Side-chain swaps in a minibinder against Acinetobacter DOPA 4,5-dioxygenase

The site on Acinetobacter DOPA 4,5-dioxygenase poses a problem of mixed chemistry. Basic, acidic and hydrophobic side chains lie close together on its strands and loops, so a binder must cover nonpolar surface while accommodating charges of both signs. All structures and binding effects described here are computed estimates awaiting experimental confirmation.

Target sequence: MNSRCQSMQYHAHIFFDLEDEQEIICLREHLLHIFPKRIFVGRLLNRAVGPLPKPMFQLEYENVDADYVHQMLSQECLGFSVLIHPILDHEIEAHTTYATWLGVPLELYLDKL

Starting binder, 92 residues in three helices: MKLTKEEYKRVVDEFKEDLEEPASLKMELRDVEDDEEYDKILEKLKKALEKLKAKIKKYVEENFGKDVSEEEAKALVNRLFWNQVQKKLEEQ

The predicted pose of the binder on its target:
Amino acid sequence: MNSRCQSMQYHAHIFFDLEDEQEIICLREHLLHIFPKRIFVGRLLNRAVGPLPKPMFQLEYENVDADYVHQMLSQECLGFSVLIHPILDHEIEAHTTYATWLGVPLELYLDKL
Amino acid sequence: MKLTKEEYKRVVDEFKEDLEEPASLKMELRDVEDDEEYDKILEKLKKALEKLKAKIKKYVEENFGKDVSEEEAKALVNRLFWNQVQKKLEEQ
Repeated sequence: MNSRCQSMQYHAHIFFDLEDEQEIICLREHLLHIFPKRIFVGRLLNRAVGPLPKPMFQLEYENVDADYVHQMLSQECLGFSVLIHPILDHEIEAHTTYATWLGVPLELYLDKL
Repeated sequence: MKLTKEEYKRVVDEFKEDLEEPASLKMELRDVEDDEEYDKILEKLKKALEKLKAKIKKYVEENFGKDVSEEEAKALVNRLFWNQVQKKLEEQ
């Protein structure tokens, strides 16, 4: 296993529409319950922030947890757009070339990176 | 720039107390409900990390004689910061 890959950090953004806020609150609480403590789960942001075009909450985790997190997101976030990206020096490439989308991809405000 | 294991450990030891404030601010962001307070805490965190980046860059250059780019300093402070946040997450 490549040790450089194991040290890589990821963010995942689970986007939602405000009419689905109650469902997203429950989803976030469920993820908090099932994920190990080392996985950071941010609060809901009920507005667009920076490059992120819709309300969302985010996860922050290490590459060692990536397969587990990404599998759980694919199972638990059906019906929501999810952006998964590594943390890289080149932020535009991180959010485009190296990003993965679950559900419907969204257009990011790349000029805000 | 590559740090040896021993050099990296010295950086960790030198800055672990300095990393306490940024890590605590990151943990606060999870629970703050007010958007204005969230933005204030986030800005404070960004400023703290920028100051720490500069201190770490200077420390490495002066103590190990290595030239450190802004990108390398950012990567190093982000790693140290995240490790400290991980530590606080485990303490809950």

Initially, binder K26, R30, W82 and L89 surround target F40, and binder D35 and D39 pair with target R47. Each step modifies the best design so far and is compared with it. Swaps are always in the binder, and target residues are labelled as such.

With R30W, E71Q, R79K and Q86K in step 1, predicted binding comes out far weaker than for the starting design, which is kept. The variant has no reliable docking position. R30 in helix 1 had rested against target F40, and Q86 in helix 3 had hydrogen-bonded to the backbone of target R38. Disturbing either could matter, but the four swaps cannot be separated.

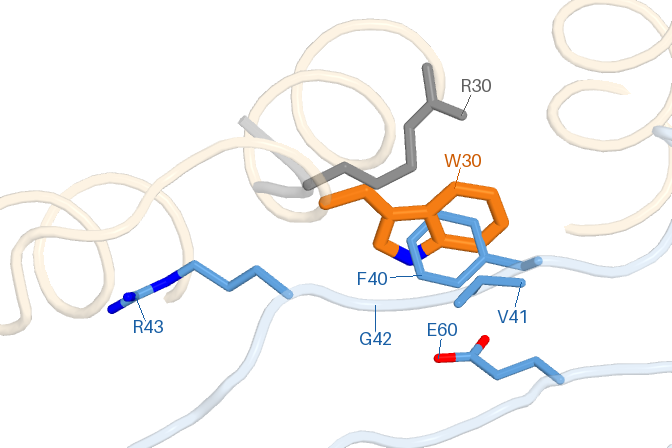
R30W laid onto the earlier pose near target F40, R43 and E60, with the old side chain gray, the new one orange and target residues blue. Here and below, any dashes link polar atoms that lie close in one sampled model; the text follows the consensus of the predictions, so the two can differ.

The thing to know about T4S, D34S and E72Q in step 2 is that they strengthen the modelled interaction, and all three are carried forward. Loop residue 34 only grazes target R43 before and after, and the other two make no lasting contact. The contacts do not explain the gain.

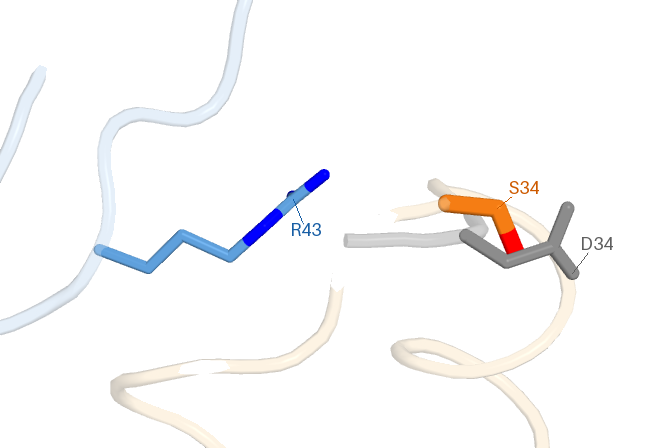
D34S beside target R43.

For the L29A, L42N and V68L variant of step 3, predicted affinity declines sharply, and the swaps are dropped. No dependable pose emerges, although only L29 had even brushed the target, at R43. Losing leucines from helices 1 and 2 may undermine the binder's own packing.

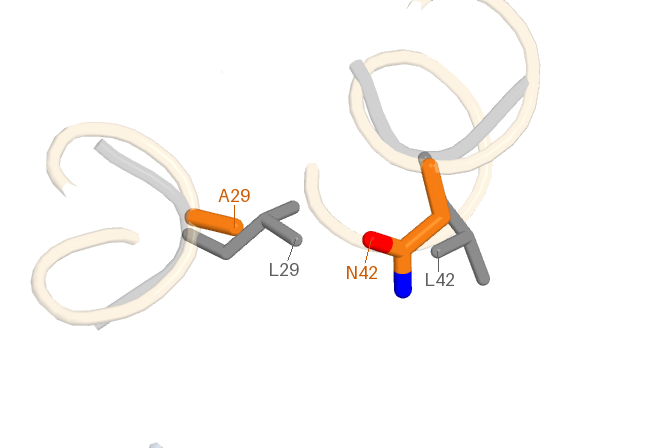
L42N and L29A laid onto the earlier pose, with no target residue close enough to draw.

Against the target, D39N, V85I and K87G in step 4 make for a much worse predicted binder and are discarded. In helix 2, the salt bridge from D39 to target R47 becomes a hydrogen bond from neutral asparagine. Residue 85 loses its slight touch on target F40, while W82 gains contact with target Y61. The lost charge pairing is a plausible cause, as is a helix-loosening glycine at 87.

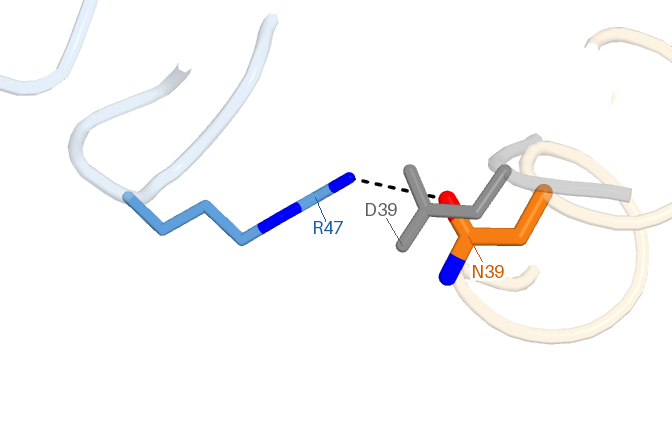
D39N beside target R47.

With D35W, E71D, R79L and V85I in step 5, computed binding comes out far weaker, so the step 2 design stands. The variant cannot be placed with confidence. D35 had formed salt bridges with target R43 and R47, and R79 with target E62. Neither replacement can pair with a charge, and tryptophan adds considerable bulk beside the target arginines.

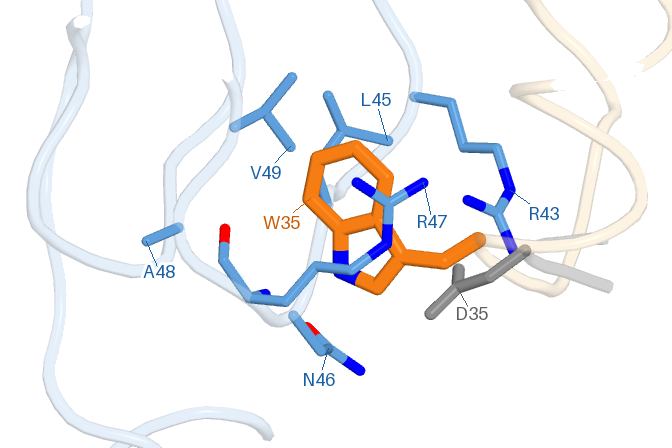
D35W laid onto the earlier pose near target R43, L45, N46 and R47.

In step 6, E71G, A75L and Q92E strengthen the predicted interaction, giving a new best design so far. Glycine removes a carboxylate that had sat against the like-charged target D89. One turn along helix 3, leucine reaches target I87, L88 and D89, where alanine had made no lasting contact. Residue 92 keeps its backbone hydrogen bond to target K37, N78 gains a hydrogen bond to target Q9, and W82 meets target Y61. Less repulsion and more hydrophobic burial may both contribute.

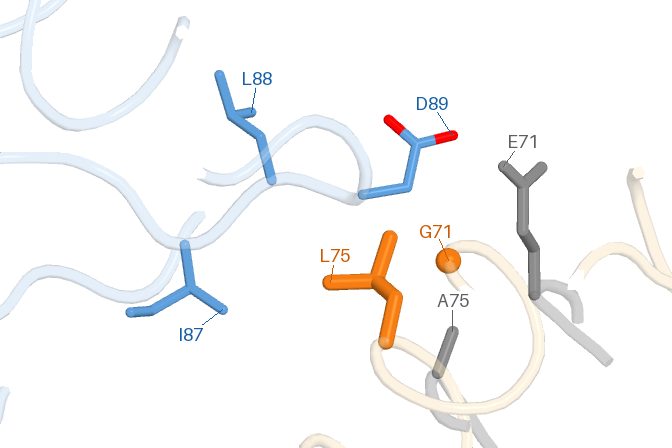
A75L and E71G near target I87, L88 and D89.

For the L3I, S4D and E92H variant of step 7, modelled affinity declines, and it is set aside. Residues 3 and 4 stay clear of the target, and histidine retains the backbone bond to target K37. The contacts offer no explanation, though losing an acid near that lysine might matter.

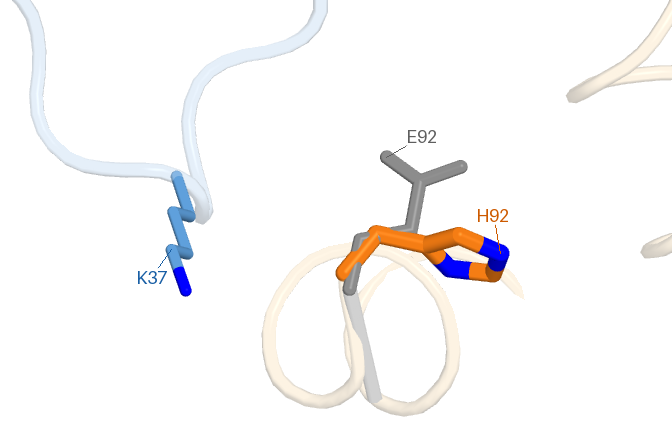
E92H beside target K37.

Step 8, with L3T, R30Q, N78Y and W82L, makes for a far worse predicted binder with no credible pose, and is rejected. W82 in helix 3 had lain across target Q9, F40, E60 and Y61 and hydrogen-bonded to target E62. Leucine offers neither the broad ring nor its NH donor. The contacts of R30 with target F40 and N78 with target Q9 are also at stake, so the cause remains uncertain.

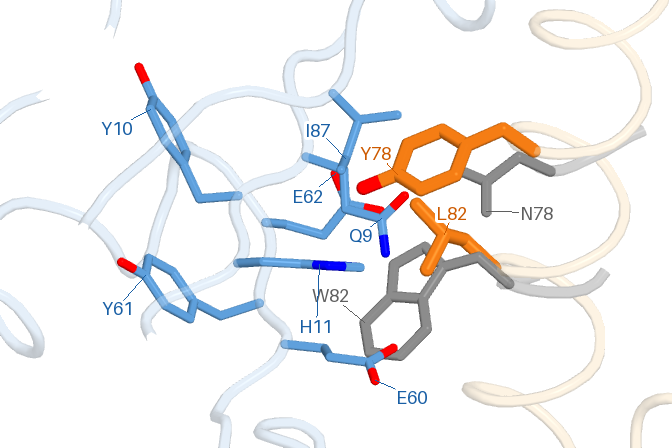
W82L and N78Y laid onto the earlier pose near target Q9, E60, Y61, E62 and I87.

With Y8F, A48L and R79L in step 9, predicted binding comes out about equal to that of the step 6 design, which is retained. Phenylalanine lies against target C5 as tyrosine did, and residue 48 stays off the interface. Leucine at 79 gives up the salt bridge to target E62 and a hydrogen bond to the backbone of target S7. These links appear dispensable, which suggests that R79L was not the main liability in step 5.

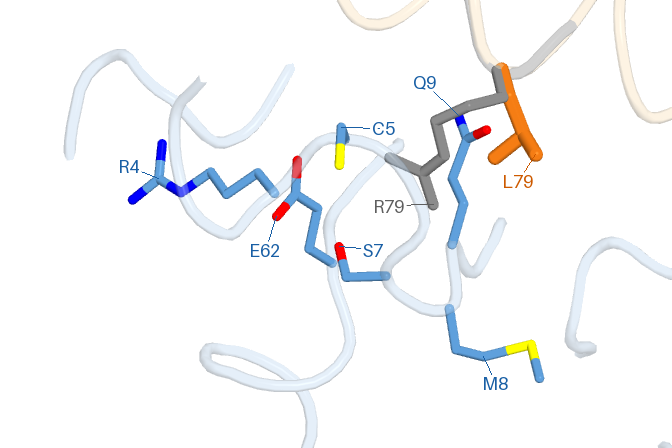
R79L near target C5, S7 and E62.

In step 10, S4Q, V32D and L89W greatly weaken the computed interaction and are not kept. Loop residue 32 loses its backbone hydrogen bond to target R43. Late in helix 3, L89 had nestled against target R38 and F40, whereas tryptophan meets target K37, I39 and F40. Contacts from W82 to target Y61 and E92 to target K37 disappear, suggesting that the larger ring may displace this end of the helix.

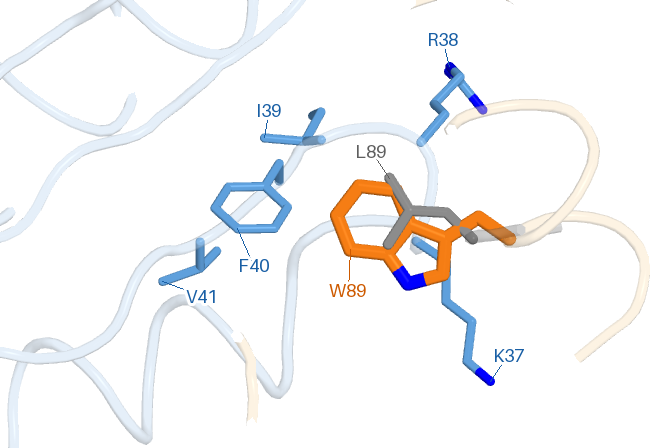
L89W near target K37, R38, I39 and F40.

For the M1L, K9E, D18E and N83L variant of step 11, predicted affinity improves, and it becomes the best design so far. None of the new residues holds a contact with the target, and hydrogen bonds from N78 to target Q9 and Q86 to target R38 are lost. The interface does not account for the gain, though leucine and glutamate do favor helices more than asparagine and aspartate.

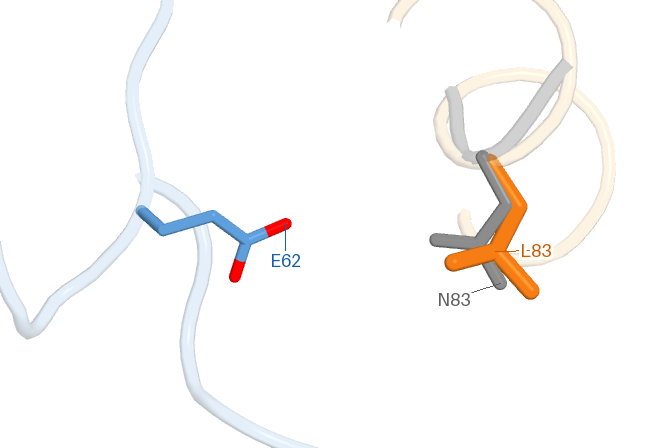
N83L near target E62.

Against the target, L3E, Q72L and E92W in step 12 make for a much worse modelled binder and are abandoned. Residues 3 and 72 lose faint contacts with target Q6 and D89, respectively, while residue 92 keeps its backbone bond. N78 regains target Q9, but K74 no longer rests on target E91, nor L75 on target I87. Looser seating of early helix 3 may be responsible.

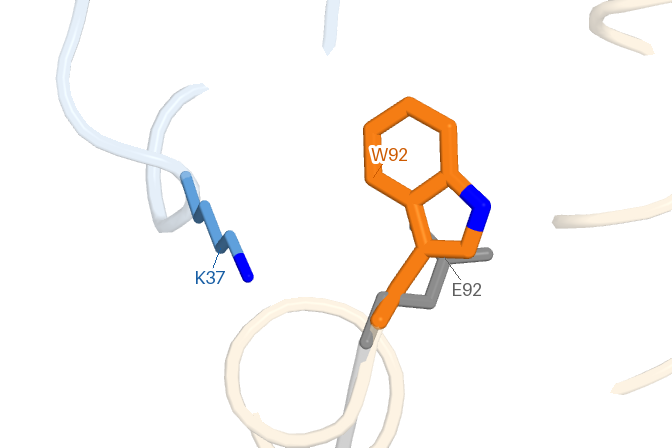
E92W beside target K37.

With R30M, G71P and L75M in step 13, predicted binding comes out far weaker, leaving the step 11 design in place. Both methionines preserve their predecessors' packing, and M30 adds a backbone hydrogen bond to target R28. Residue 71 leaves target D89, however, and K74 stops resting on target E91. Proline may distort helix 3, or the arginine at 30 may be missed.

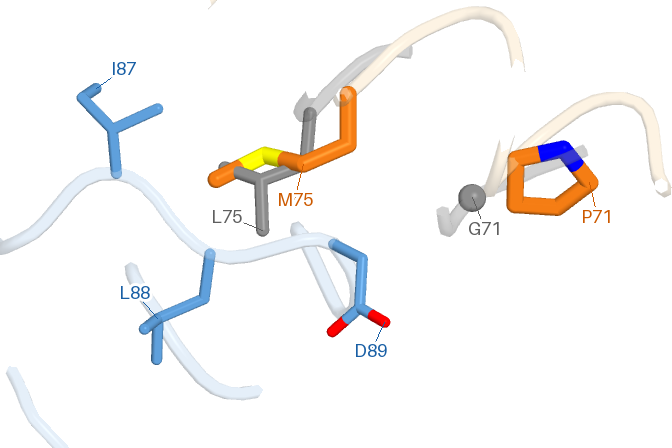
L75M and G71P near target I87, L88 and D89.

In step 14, K5Y, Y8L and D35Y weaken the predicted interaction and are dropped. In helix 1, residue 5 leaves target C5, while residue 8 stays on target Q6. Y35 spreads over target R43, L45, N46 and R47 but forfeits both of the aspartate's salt bridges, and R79 loses its pairing with target E62. Broader contact seems a poor substitute for charge at 35.

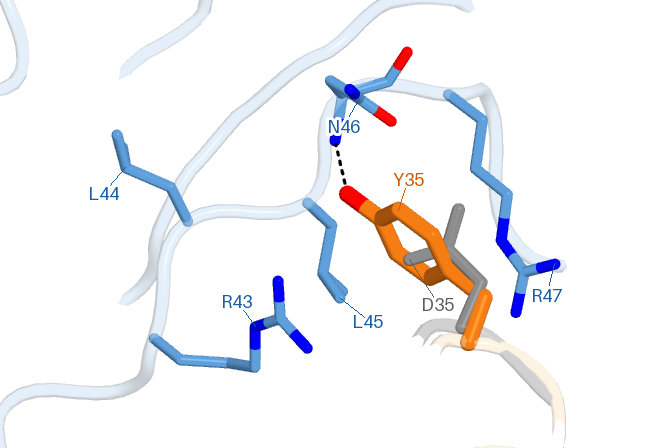
D35Y near target R43, L45, N46 and R47.

For the L29Y, R30N and D35Y variant of step 15, computed affinity declines steeply, and it is discarded. Residue 29 still just grazes target R43. N30 keeps contact with target F40 and hydrogen-bonds to the backbone of target V41 and R43, while Y35 again trades salt bridges for packing and hydrogen bonds. E33 loses its backbone bond to target R43, and R79 its pairing with target E62. The deeper fall than in step 14 may reflect the swaps at 29 and 30.

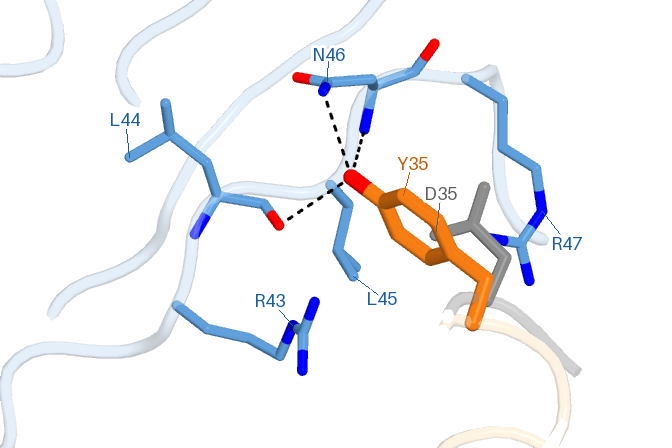
D35Y alongside target R43, L44, L45, N46 and R47.

Step 16, with K74D, Q86R and E92W, makes for an essentially unchanged predicted binder, so the step 11 design remains. The salt bridge from K74 to target E91 disappears, and R86 takes over from R79 in pairing with target E62. Gain and loss may cancel. E92W again keeps its backbone bond and is tolerated here, so it is unlikely to explain step 12 alone.

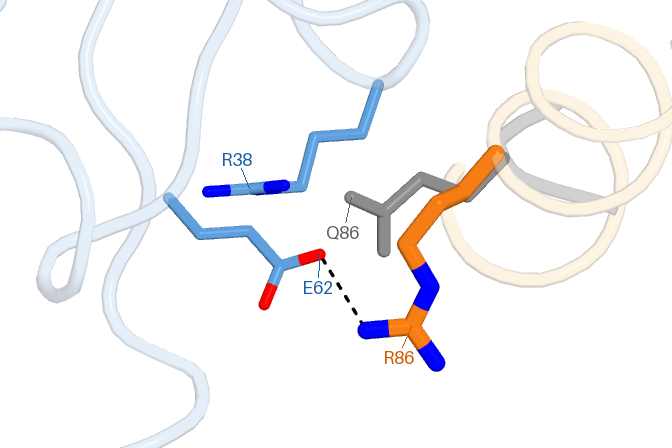
Q86R near target R38 and E62.

With E33I, G71E and L89H in step 17, modelled binding comes out far weaker, and none is adopted. Residue 33 keeps its backbone bond to target R43, but glutamate returns beside target D89, and histidine holds target F40 while losing target R38. The binder shifts, shedding contacts with target K37, E62 and E91. Renewed repulsion and a more polar residue at 89 are both plausible causes.

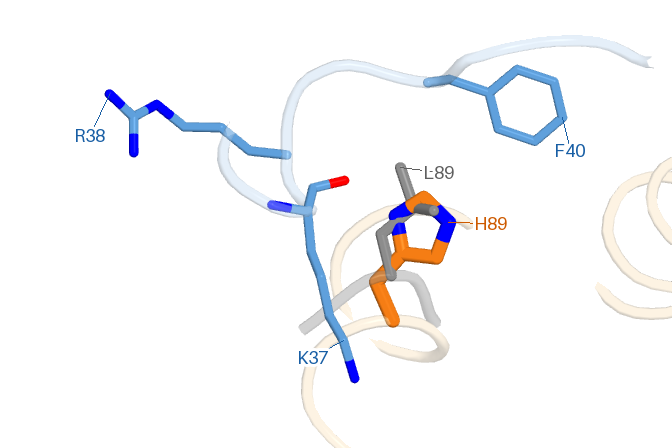
L89H near target K37, R38 and F40.

In step 18, V32A, S69T and N78H strengthen the predicted interaction and are kept. Asparagine at 78 had only skimmed target Q9, whereas histidine hydrogen-bonds to it and packs against target I87. A32 retains the backbone bond to target R43, and T69 makes no lasting contact. L83 reaches target C5 and Q86 recovers target R38, although E33 and R79 lose their polar links. A compact polar ring seems to suit this mixed surface, but its effect is not isolated.

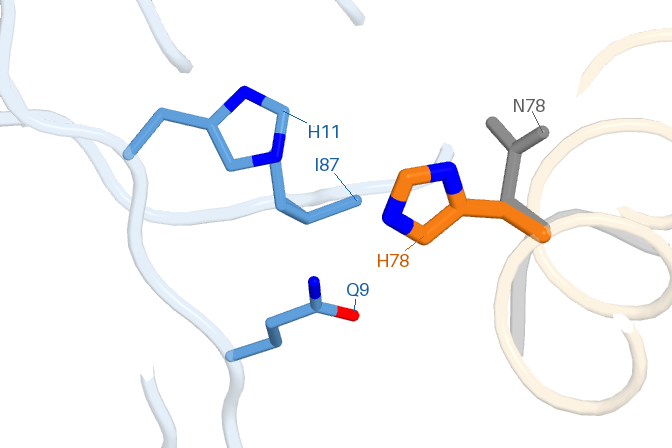
N78H near target Q9, H11 and I87.

The step 18 design is the best overall. It combines the swaps of steps 2, 6, 11 and 18, has a confidently modelled interface, and is predicted to bind far better than the starting design.

Final sequence: LKLSKEEYERVVDEFKEELEEPASLKMELRDAESDEEYDKILEKLKKALEKLKAKIKKYVEENFGKDVTEGQAKLLVHRLFWLQVQKKLEEE

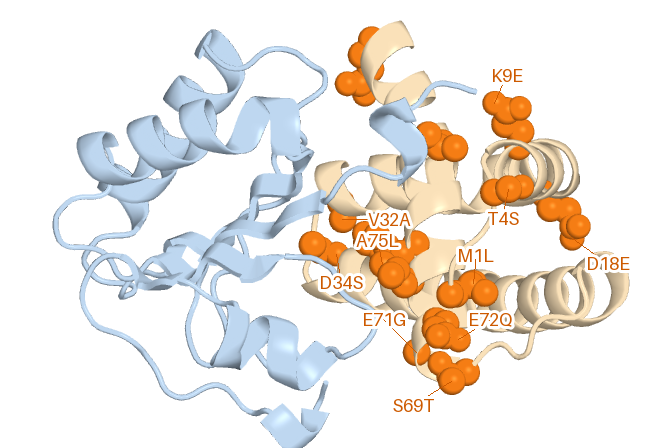
The final complex, with the target pale blue, the binder pale orange and side chains that differ from the start as orange spheres.

The predictions favor enclosing target F40 with binder K26, R30, W82 and L89, with K26 also pairing with target E60 and W82 hydrogen-bonding to target E62. They favor acids at binder 35 and 39 facing the target's R43 and R47 patch, and a backbone hydrogen bond from binder 32 to target R43. Along helix 3, they favor glycine at 71, leucine at 75 against target I87 and L88, and histidine at 78 beside target Q9. The salt bridge from binder R79 appears optional.

Because every step combines swaps, these preferences are inferences. The predictions argue against an acid or proline at binder 71, aromatic replacements at 35 or 89, a smaller residue at 82, and replacing R30 or the leucines at 29 and 42.